Researcher: A valine on an exposed strand sits at the centre of this site, on a bacterial cyclic nucleotide-binding protein.

The target sequence is: MNKSVVENLRRVELLSGLSDEELLQIATICKVRRLAGGQHVFNEGDEGDELFVIHEGCVRIVINTRGPDGTFTPSTINLLYSGQSFGEMVLLGGATRSATVVCVDPCVLLVIRERDFAALCERNPRIGYLVMRNMAADLAYKLRSSNLLLRGNIRWQQGELGKR

The starting 68-residue minibinder is: DKMEEYAKEIVEELKTLNEEEAKERLKKALRPVDDDIEKLELVQFLSDNASPEDAKIVQEVKKEVLAE

Modeller: That is the target's Val32, which lies against the binder's third helix, while the fourth helix meets target Thr28. Every structure and binding effect here is computed, not measured.

Researcher: In the binder, Gln44 touches target Lys31 and hydrogen-bonds to Val32's backbone, and Leu66 rests on Thr28. Would a mutant with glutamine 44 to arginine and leucine 66 to isoleucine outcompete the start?

Modeller: No, it is predicted to lose. No reliable pose emerges, and neither substitution can be blamed alone. The start remains the working design.

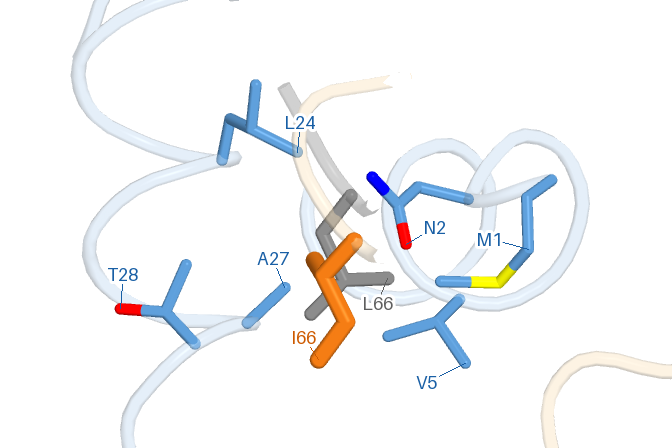
Leucine 66 to isoleucine near target Ala27 and Thr28, with the old side chain gray, the new one orange and target residues blue. The close-ups each come from a single predicted structure, whose polar contacts are dashed; the text follows the consensus of the predictions, so the two can differ.

Researcher: Binder Glu41 lies against target Val32 and forms a salt bridge with Arg34. What does glutamate 41 to asparagine do to complex formation?

Modeller: It is predicted to be strongly disfavoured, with no dependable placement. Shorter and neutral, asparagine probably cannot replace the charge pairing.

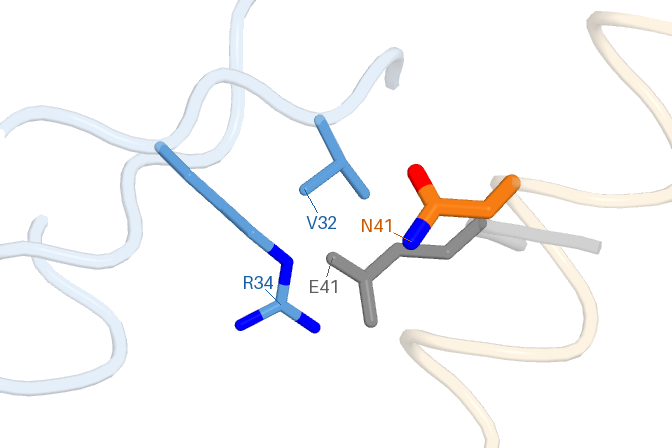
Glutamate 41 to asparagine beside target Val32 and Arg34.

Researcher: Binder Ile37 nestles among target Val32, His55 and Val108. Does isoleucine 37 to glutamate make a weaker or stronger partner?

Modeller: Much weaker, the prediction suggests. The pose is uncertain, but burying a charge in that largely nonpolar patch would likely be costly.

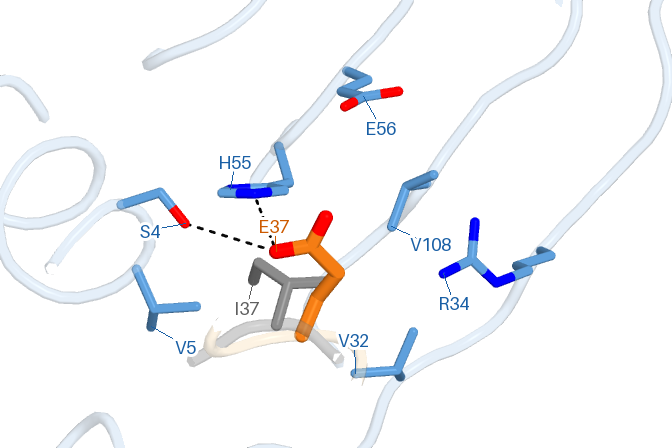
Isoleucine 37 to glutamate among target Val32, His55 and Val108.

Researcher: Lys39, on the binder's third helix, has no lasting target contact. With lysine 39 to phenylalanine as the only difference, would binding stay the same?

Modeller: No, it is expected to increase, and this becomes the working design. The ring meets target Met1, plausibly giving its greasy side chain a partner. Binder Asp36 and Leu66 also reach Met1, and Asp34 gains a backbone hydrogen bond with target Asn2.

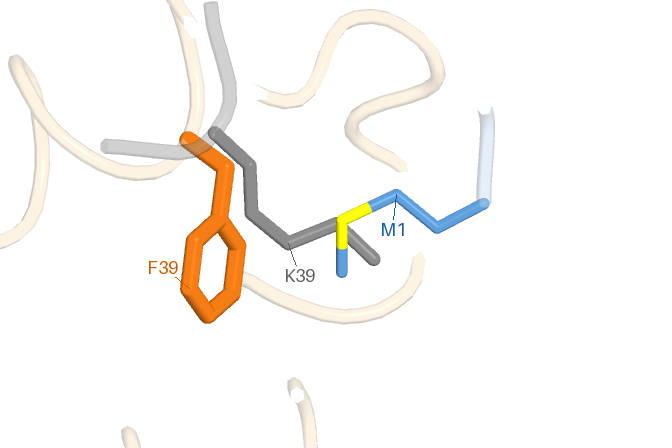
Lysine 39 to phenylalanine beside target Met1.

Researcher: Binder Asp36 now touches target Met1 through Val5, hydrogen-bonding to Ser4 and Val5, while Leu66 touches Met1, Leu24 and Thr28. Does aspartate 36 to isoleucine with leucine 66 to aspartate lose affinity?

Modeller: Yes, predicted affinity falls sharply, and no convincing complex forms. Lost hydrogen bonds at 36 or a charge in nonpolar surroundings at 66 could be responsible.

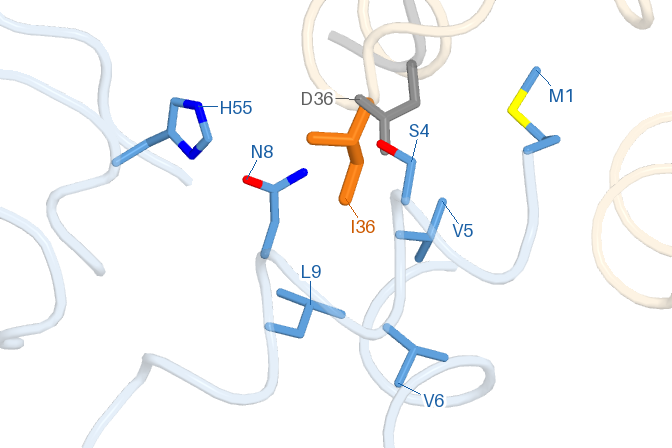
Aspartate 36 to isoleucine near target Ser4 and Val5.

Researcher: Binder Val65 only grazes target Met1. Would valine 65 to proline beat the working design?

Modeller: No, it is expected to lose. Proline holds no steady contact and, lacking a backbone amide hydrogen, may unsettle the end of the fourth helix.

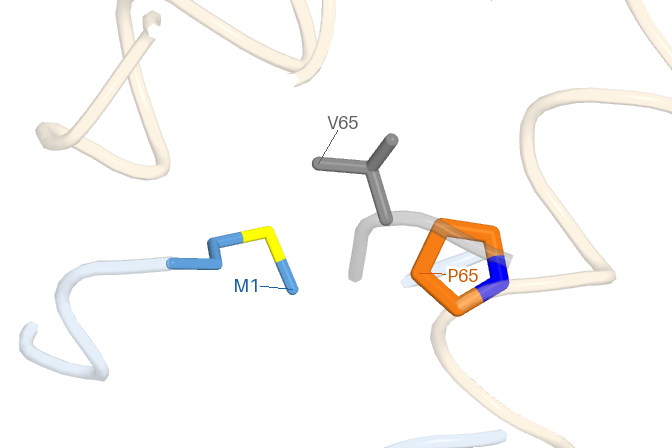
Valine 65 to proline near target Met1.

Researcher: How do aspartate 36 to leucine and glutamate 41 to proline together affect the complex? The aspartate touches the target's first residues, and the glutamate its Val32 and Arg34.

Modeller: Its formation is predicted to be heavily disfavoured, with no trustworthy pose. Proline removes the salt-bridging charge and may distort the third helix, though leucine's share is unknown.

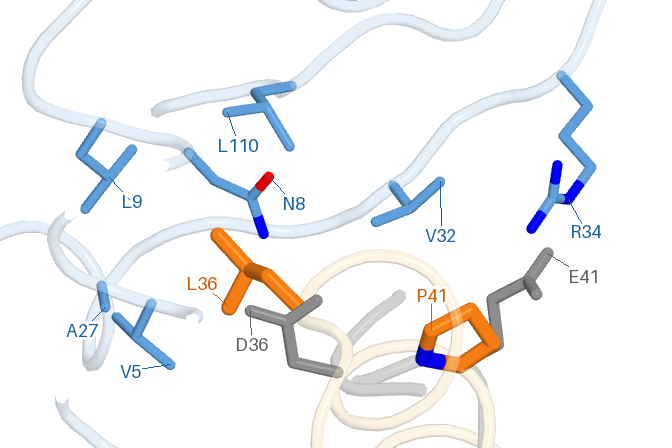
Aspartate 36 to leucine and glutamate 41 to proline, with target Val5, Val32 and Arg34.

Researcher: Take aspartate 36 to proline, facing those same first residues, plus glutamine 44 to aspartate, facing target Lys31 and Val32. Weaker or stronger?

Modeller: Stronger, as modelled, so both enter the working design. Pro36 touches target Ser4 and Val5, and Asp44 keeps glutamine's contacts. Binder Asp48 gains a salt bridge to Lys31, and binder Lys62 gains hydrogen bonds to the Ala27 and Cys30 backbones. These may outweigh contacts lost with target Met1, Asn2 and Val5, but neither substitution earns the credit alone.

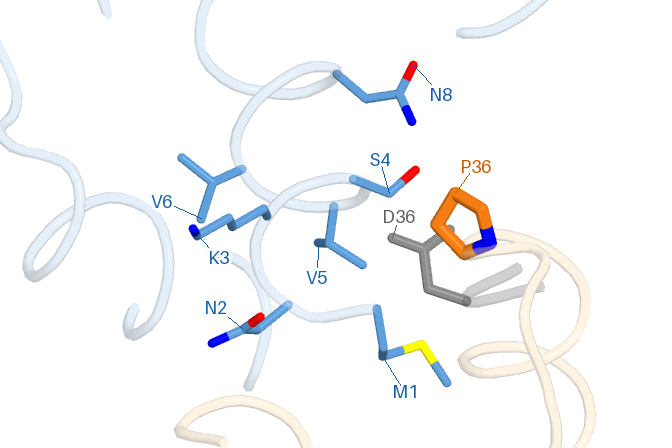
Aspartate 36 to proline beside target Ser4 and Val5.

Researcher: Binder Leu40 leans on target Val32, and Asp44 bonds to that valine's backbone. Would binding be unchanged by leucine 40 to phenylalanine with aspartate 44 to valine?

Modeller: No, computed binding drops steeply, leaving the pose unresolved. Valine's side chain cannot hydrogen-bond, and the ring may crowd the strand; either could matter.

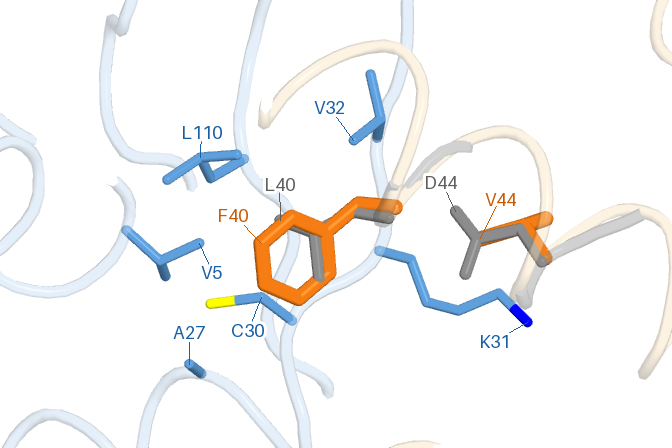
Leucine 40 to phenylalanine and aspartate 44 to valine, laid onto the earlier design's pose near target Cys30, Lys31 and Val32.

Researcher: Does isoleucine 37 to valine cost affinity? The isoleucine still touches target Val32, His55 and Val108.

Modeller: Yes, the predicted loss is large. Valine keeps Val32 and His55 but misses Val108, suggesting that this patch needs reach as well as nonpolar character.

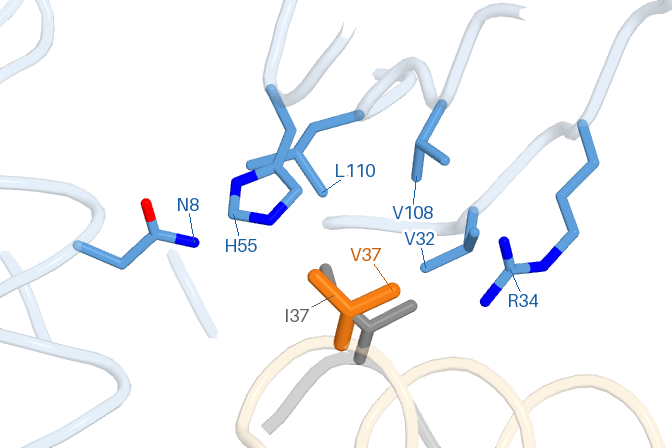
Isoleucine 37 to valine among target Val32, His55 and Val108.

Researcher: Would aspartate 44 to isoleucine alone outcompete the working design? The aspartate touches target Lys31 and bonds to Val32's backbone.

Modeller: No, it is predicted to lose badly, and it finds no settled position. A branched nonpolar group probably suits that exposed backbone poorly.

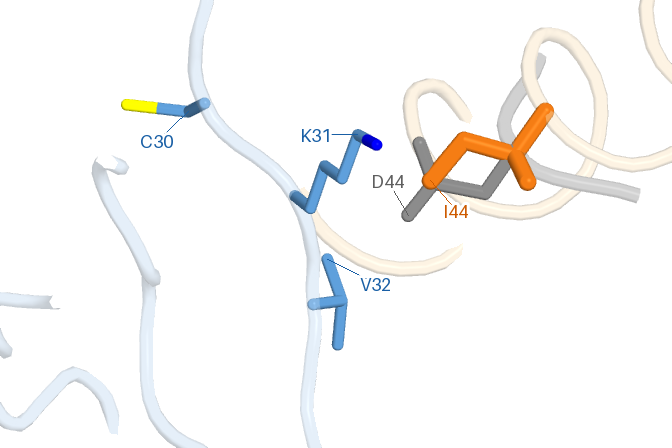
Aspartate 44 to isoleucine beside target Lys31 and Val32.

Researcher: Lys62, on the binder's fourth helix, lies on target Thr28 and hydrogen-bonds to the backbones of Ala27, Thr28 and Cys30. What follows from lysine 62 to asparagine?

Modeller: Complex formation is predicted to be strongly disfavoured. Asparagine merely brushes Thr28 and seems too short to reach the backbone. Binder Leu66 also leaves Thr28, although Asp44 gains a salt bridge with target Lys31.

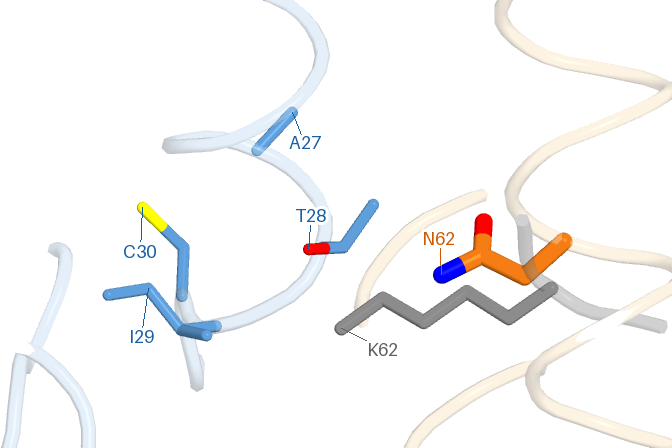
Lysine 62 to asparagine near target Ala27, Thr28 and Cys30.

Researcher: Binder Pro36 rests on target Ser4 and Val5. Is the proline 36 to phenylalanine mutant a weaker or stronger partner?

Modeller: Far stronger, by prediction, and it becomes the working design. Phe36 keeps those neighbours, adds target Asn8, Leu9, Ala27 and Cys30, and hydrogen-bonds to Ser4 through its own backbone. The ring probably fills a hollow between the target's helices. Binder Leu40 also gains Cys30, while Ile37 loses Val32, Leu66 loses Val5 and Lys62 loses its bond to Ala27.

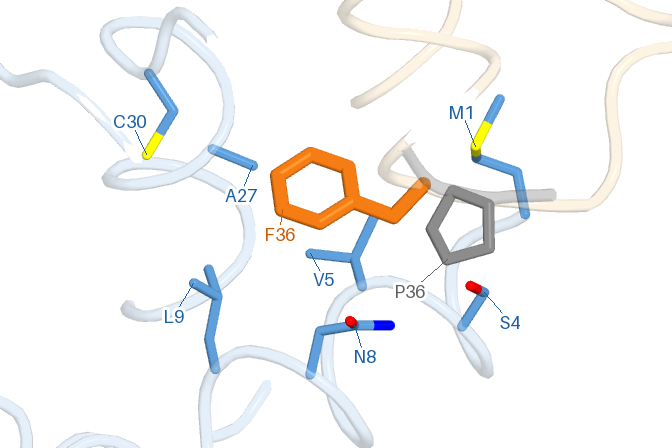
Proline 36 to phenylalanine among target Val5, Asn8, Leu9, Ala27 and Cys30.

Researcher: Binder Lys62 still lies on target Thr28 and bonds to the Thr28 and Cys30 backbones. Would lysine 62 to histidine leave binding as it is?

Modeller: No, it is expected to decrease greatly. Histidine touches Thr28 but bonds to Ala27's backbone instead, and binder Asp48 loses its salt bridge to target Lys31. A short, mostly neutral ring seems a poor stand-in for a flexible amine.

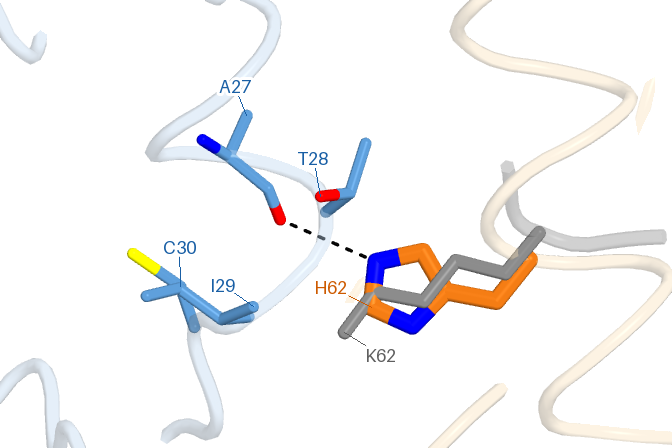
Lysine 62 to histidine beside target Ala27, Thr28 and Cys30.

Researcher: Starting from those same lysine contacts, does lysine 62 to glutamine lose affinity?

Modeller: Yes, a great deal in the prediction. Glutamine stays on target Thr28 without the backbone bonds, and binder Asp48's bridge goes again. Polarity alone is apparently insufficient.

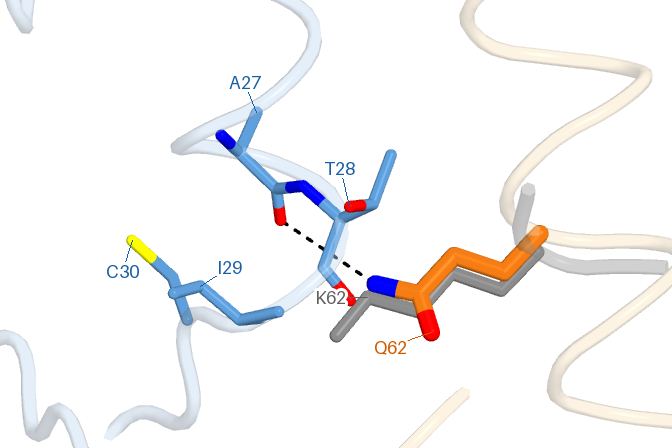
Lysine 62 to glutamine near target Thr28 and Cys30.

Researcher: Would lysine 62 to leucine, at that spot by target Thr28 and Cys30, outcompete the working design?

Modeller: No, it is predicted to lose. Leucine touches Thr28 but cannot make the hydrogen bonds, a likely cost. Binder Phe36 loses target Ser4 and Ala27, and binder Lys63 nears the like-charged target Arg123, although Ile37 regains Val32 and Leu66 reaches Leu24.

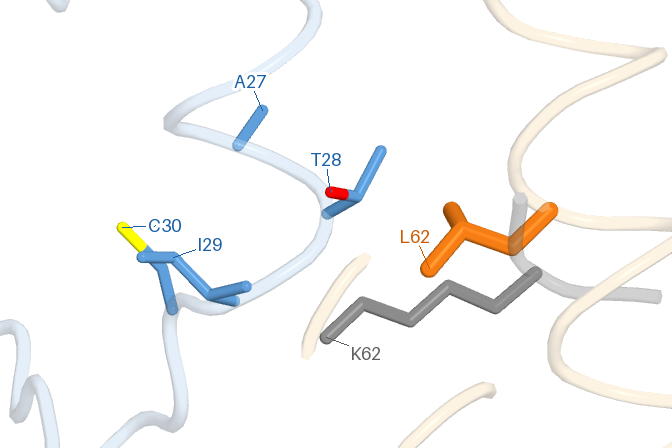
Lysine 62 to leucine beside target Thr28 and Cys30.

Researcher: Binder Asp44 meets target Lys31 and Val32, and Leu66 covers Ala27 and Thr28. What do aspartate 44 to serine and leucine 66 to tryptophan do to complex formation?

Modeller: It is predicted to be strongly disfavoured. Serine scarcely reaches Val32, while tryptophan keeps leucine's partners and adds target Val5. Binder Asp34 and Asp35 gain hydrogen bonds to target Met1 and Ser4, but Asp48 loses its bridge and Lys62 leaves Thr28. A looser hold on the strand may explain it, though the substitutions cannot be separated.

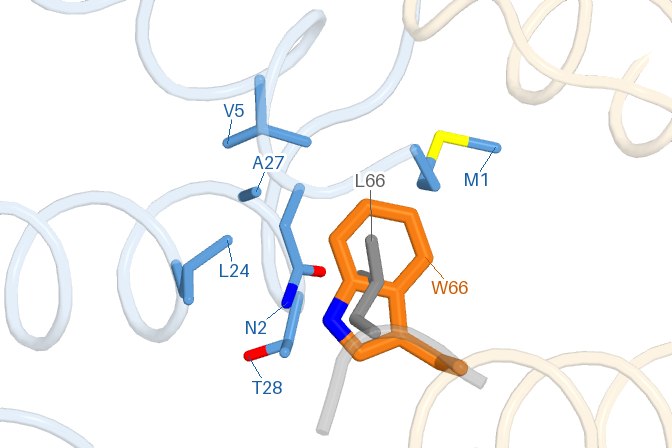
Leucine 66 to tryptophan near target Val5, Ala27 and Thr28.

Researcher: Is the lysine 62 to phenylalanine mutant weaker or stronger, where lysine bonds to target Thr28 and Cys30?

Modeller: Weaker, as modelled. The ring lies on Thr28 without those bonds, binder Asp44 loses its hydrogen bond and Asp48 its bridge. New contacts with target Met1, Ser4 and Val32 apparently fail to compensate.

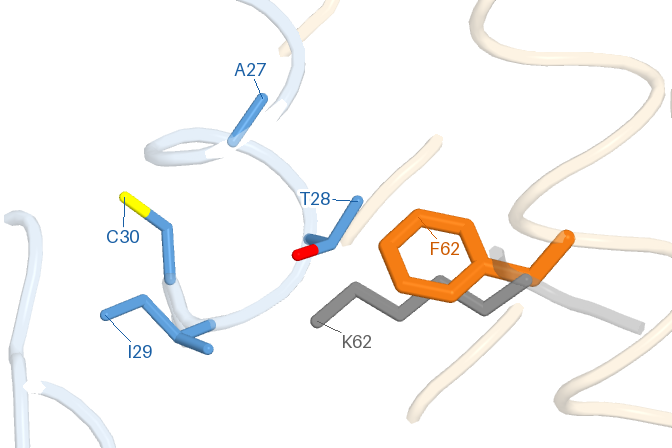
Lysine 62 to phenylalanine near target Thr28 and Cys30.

Researcher: If lysine 62 to arginine were the only change, facing that same stretch of backbone, would binding remain the same?

Modeller: No, it is predicted to decrease. Arginine keeps lysine's contacts and adds a bond to target Ala27's backbone, so the contacts do not explain the loss.

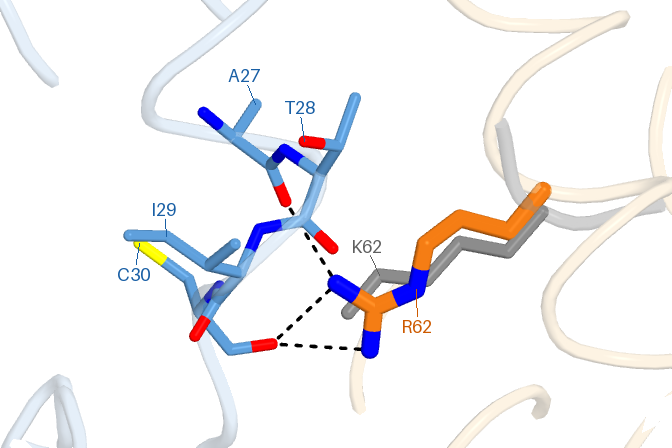
Lysine 62 to arginine beside target Ala27, Thr28 and Cys30.

Researcher: Which design ranks highest overall?

Modeller: The one carrying aspartate 36 to phenylalanine, lysine 39 to phenylalanine and glutamine 44 to aspartate. It is predicted to bind far better than the start, with a confidently modelled interface.

Its sequence is: DKMEEYAKEIVEELKTLNEEEAKERLKKALRPVDDFIEFLELVDFLSDNASPEDAKIVQEVKKEVLAE

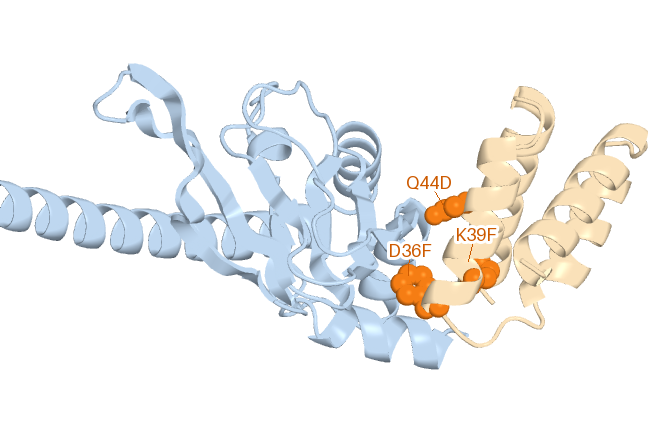
The whole final complex, with the target pale blue, the binder pale orange and side chains that differ from the start as orange spheres.

Researcher: What does this target want from a binder?

Modeller: The predictions favour a third helix that begins with nonpolar side chains. Phenylalanine at 36 sits among target Val5, Leu9, Ala27 and Cys30, isoleucine at 37 reaches His55 and Val108, and phenylalanine at 39 covers Met1. Leucine at 40 lies on Cys30 and Val32, though it is never varied alone.

Further along, they favour acidic residues facing the target's strand: glutamate at 41 for Arg34 and aspartate at 44 for Val32's backbone, a contact glutamine also makes. Binder Asp48 pairs with target Lys31, and several losing mutants lack that bridge. On the fourth helix, lysine at 62 beats every replacement tried, probably because its amine suits the backbone carbonyls where a target helix ends. Asparagine, glutamine and histidine fare worse there than leucine, phenylalanine or arginine, so hydrogen bonding is only part of the explanation. Leucine at 66 covers target Ala27 and Thr28, but changes only in double mutants.

The predictions argue against shortening or charging 37, removing the acid at 41, placing a branched nonpolar residue at 44, replacing the lysine at 62, and putting proline at 65 or, probably, 41.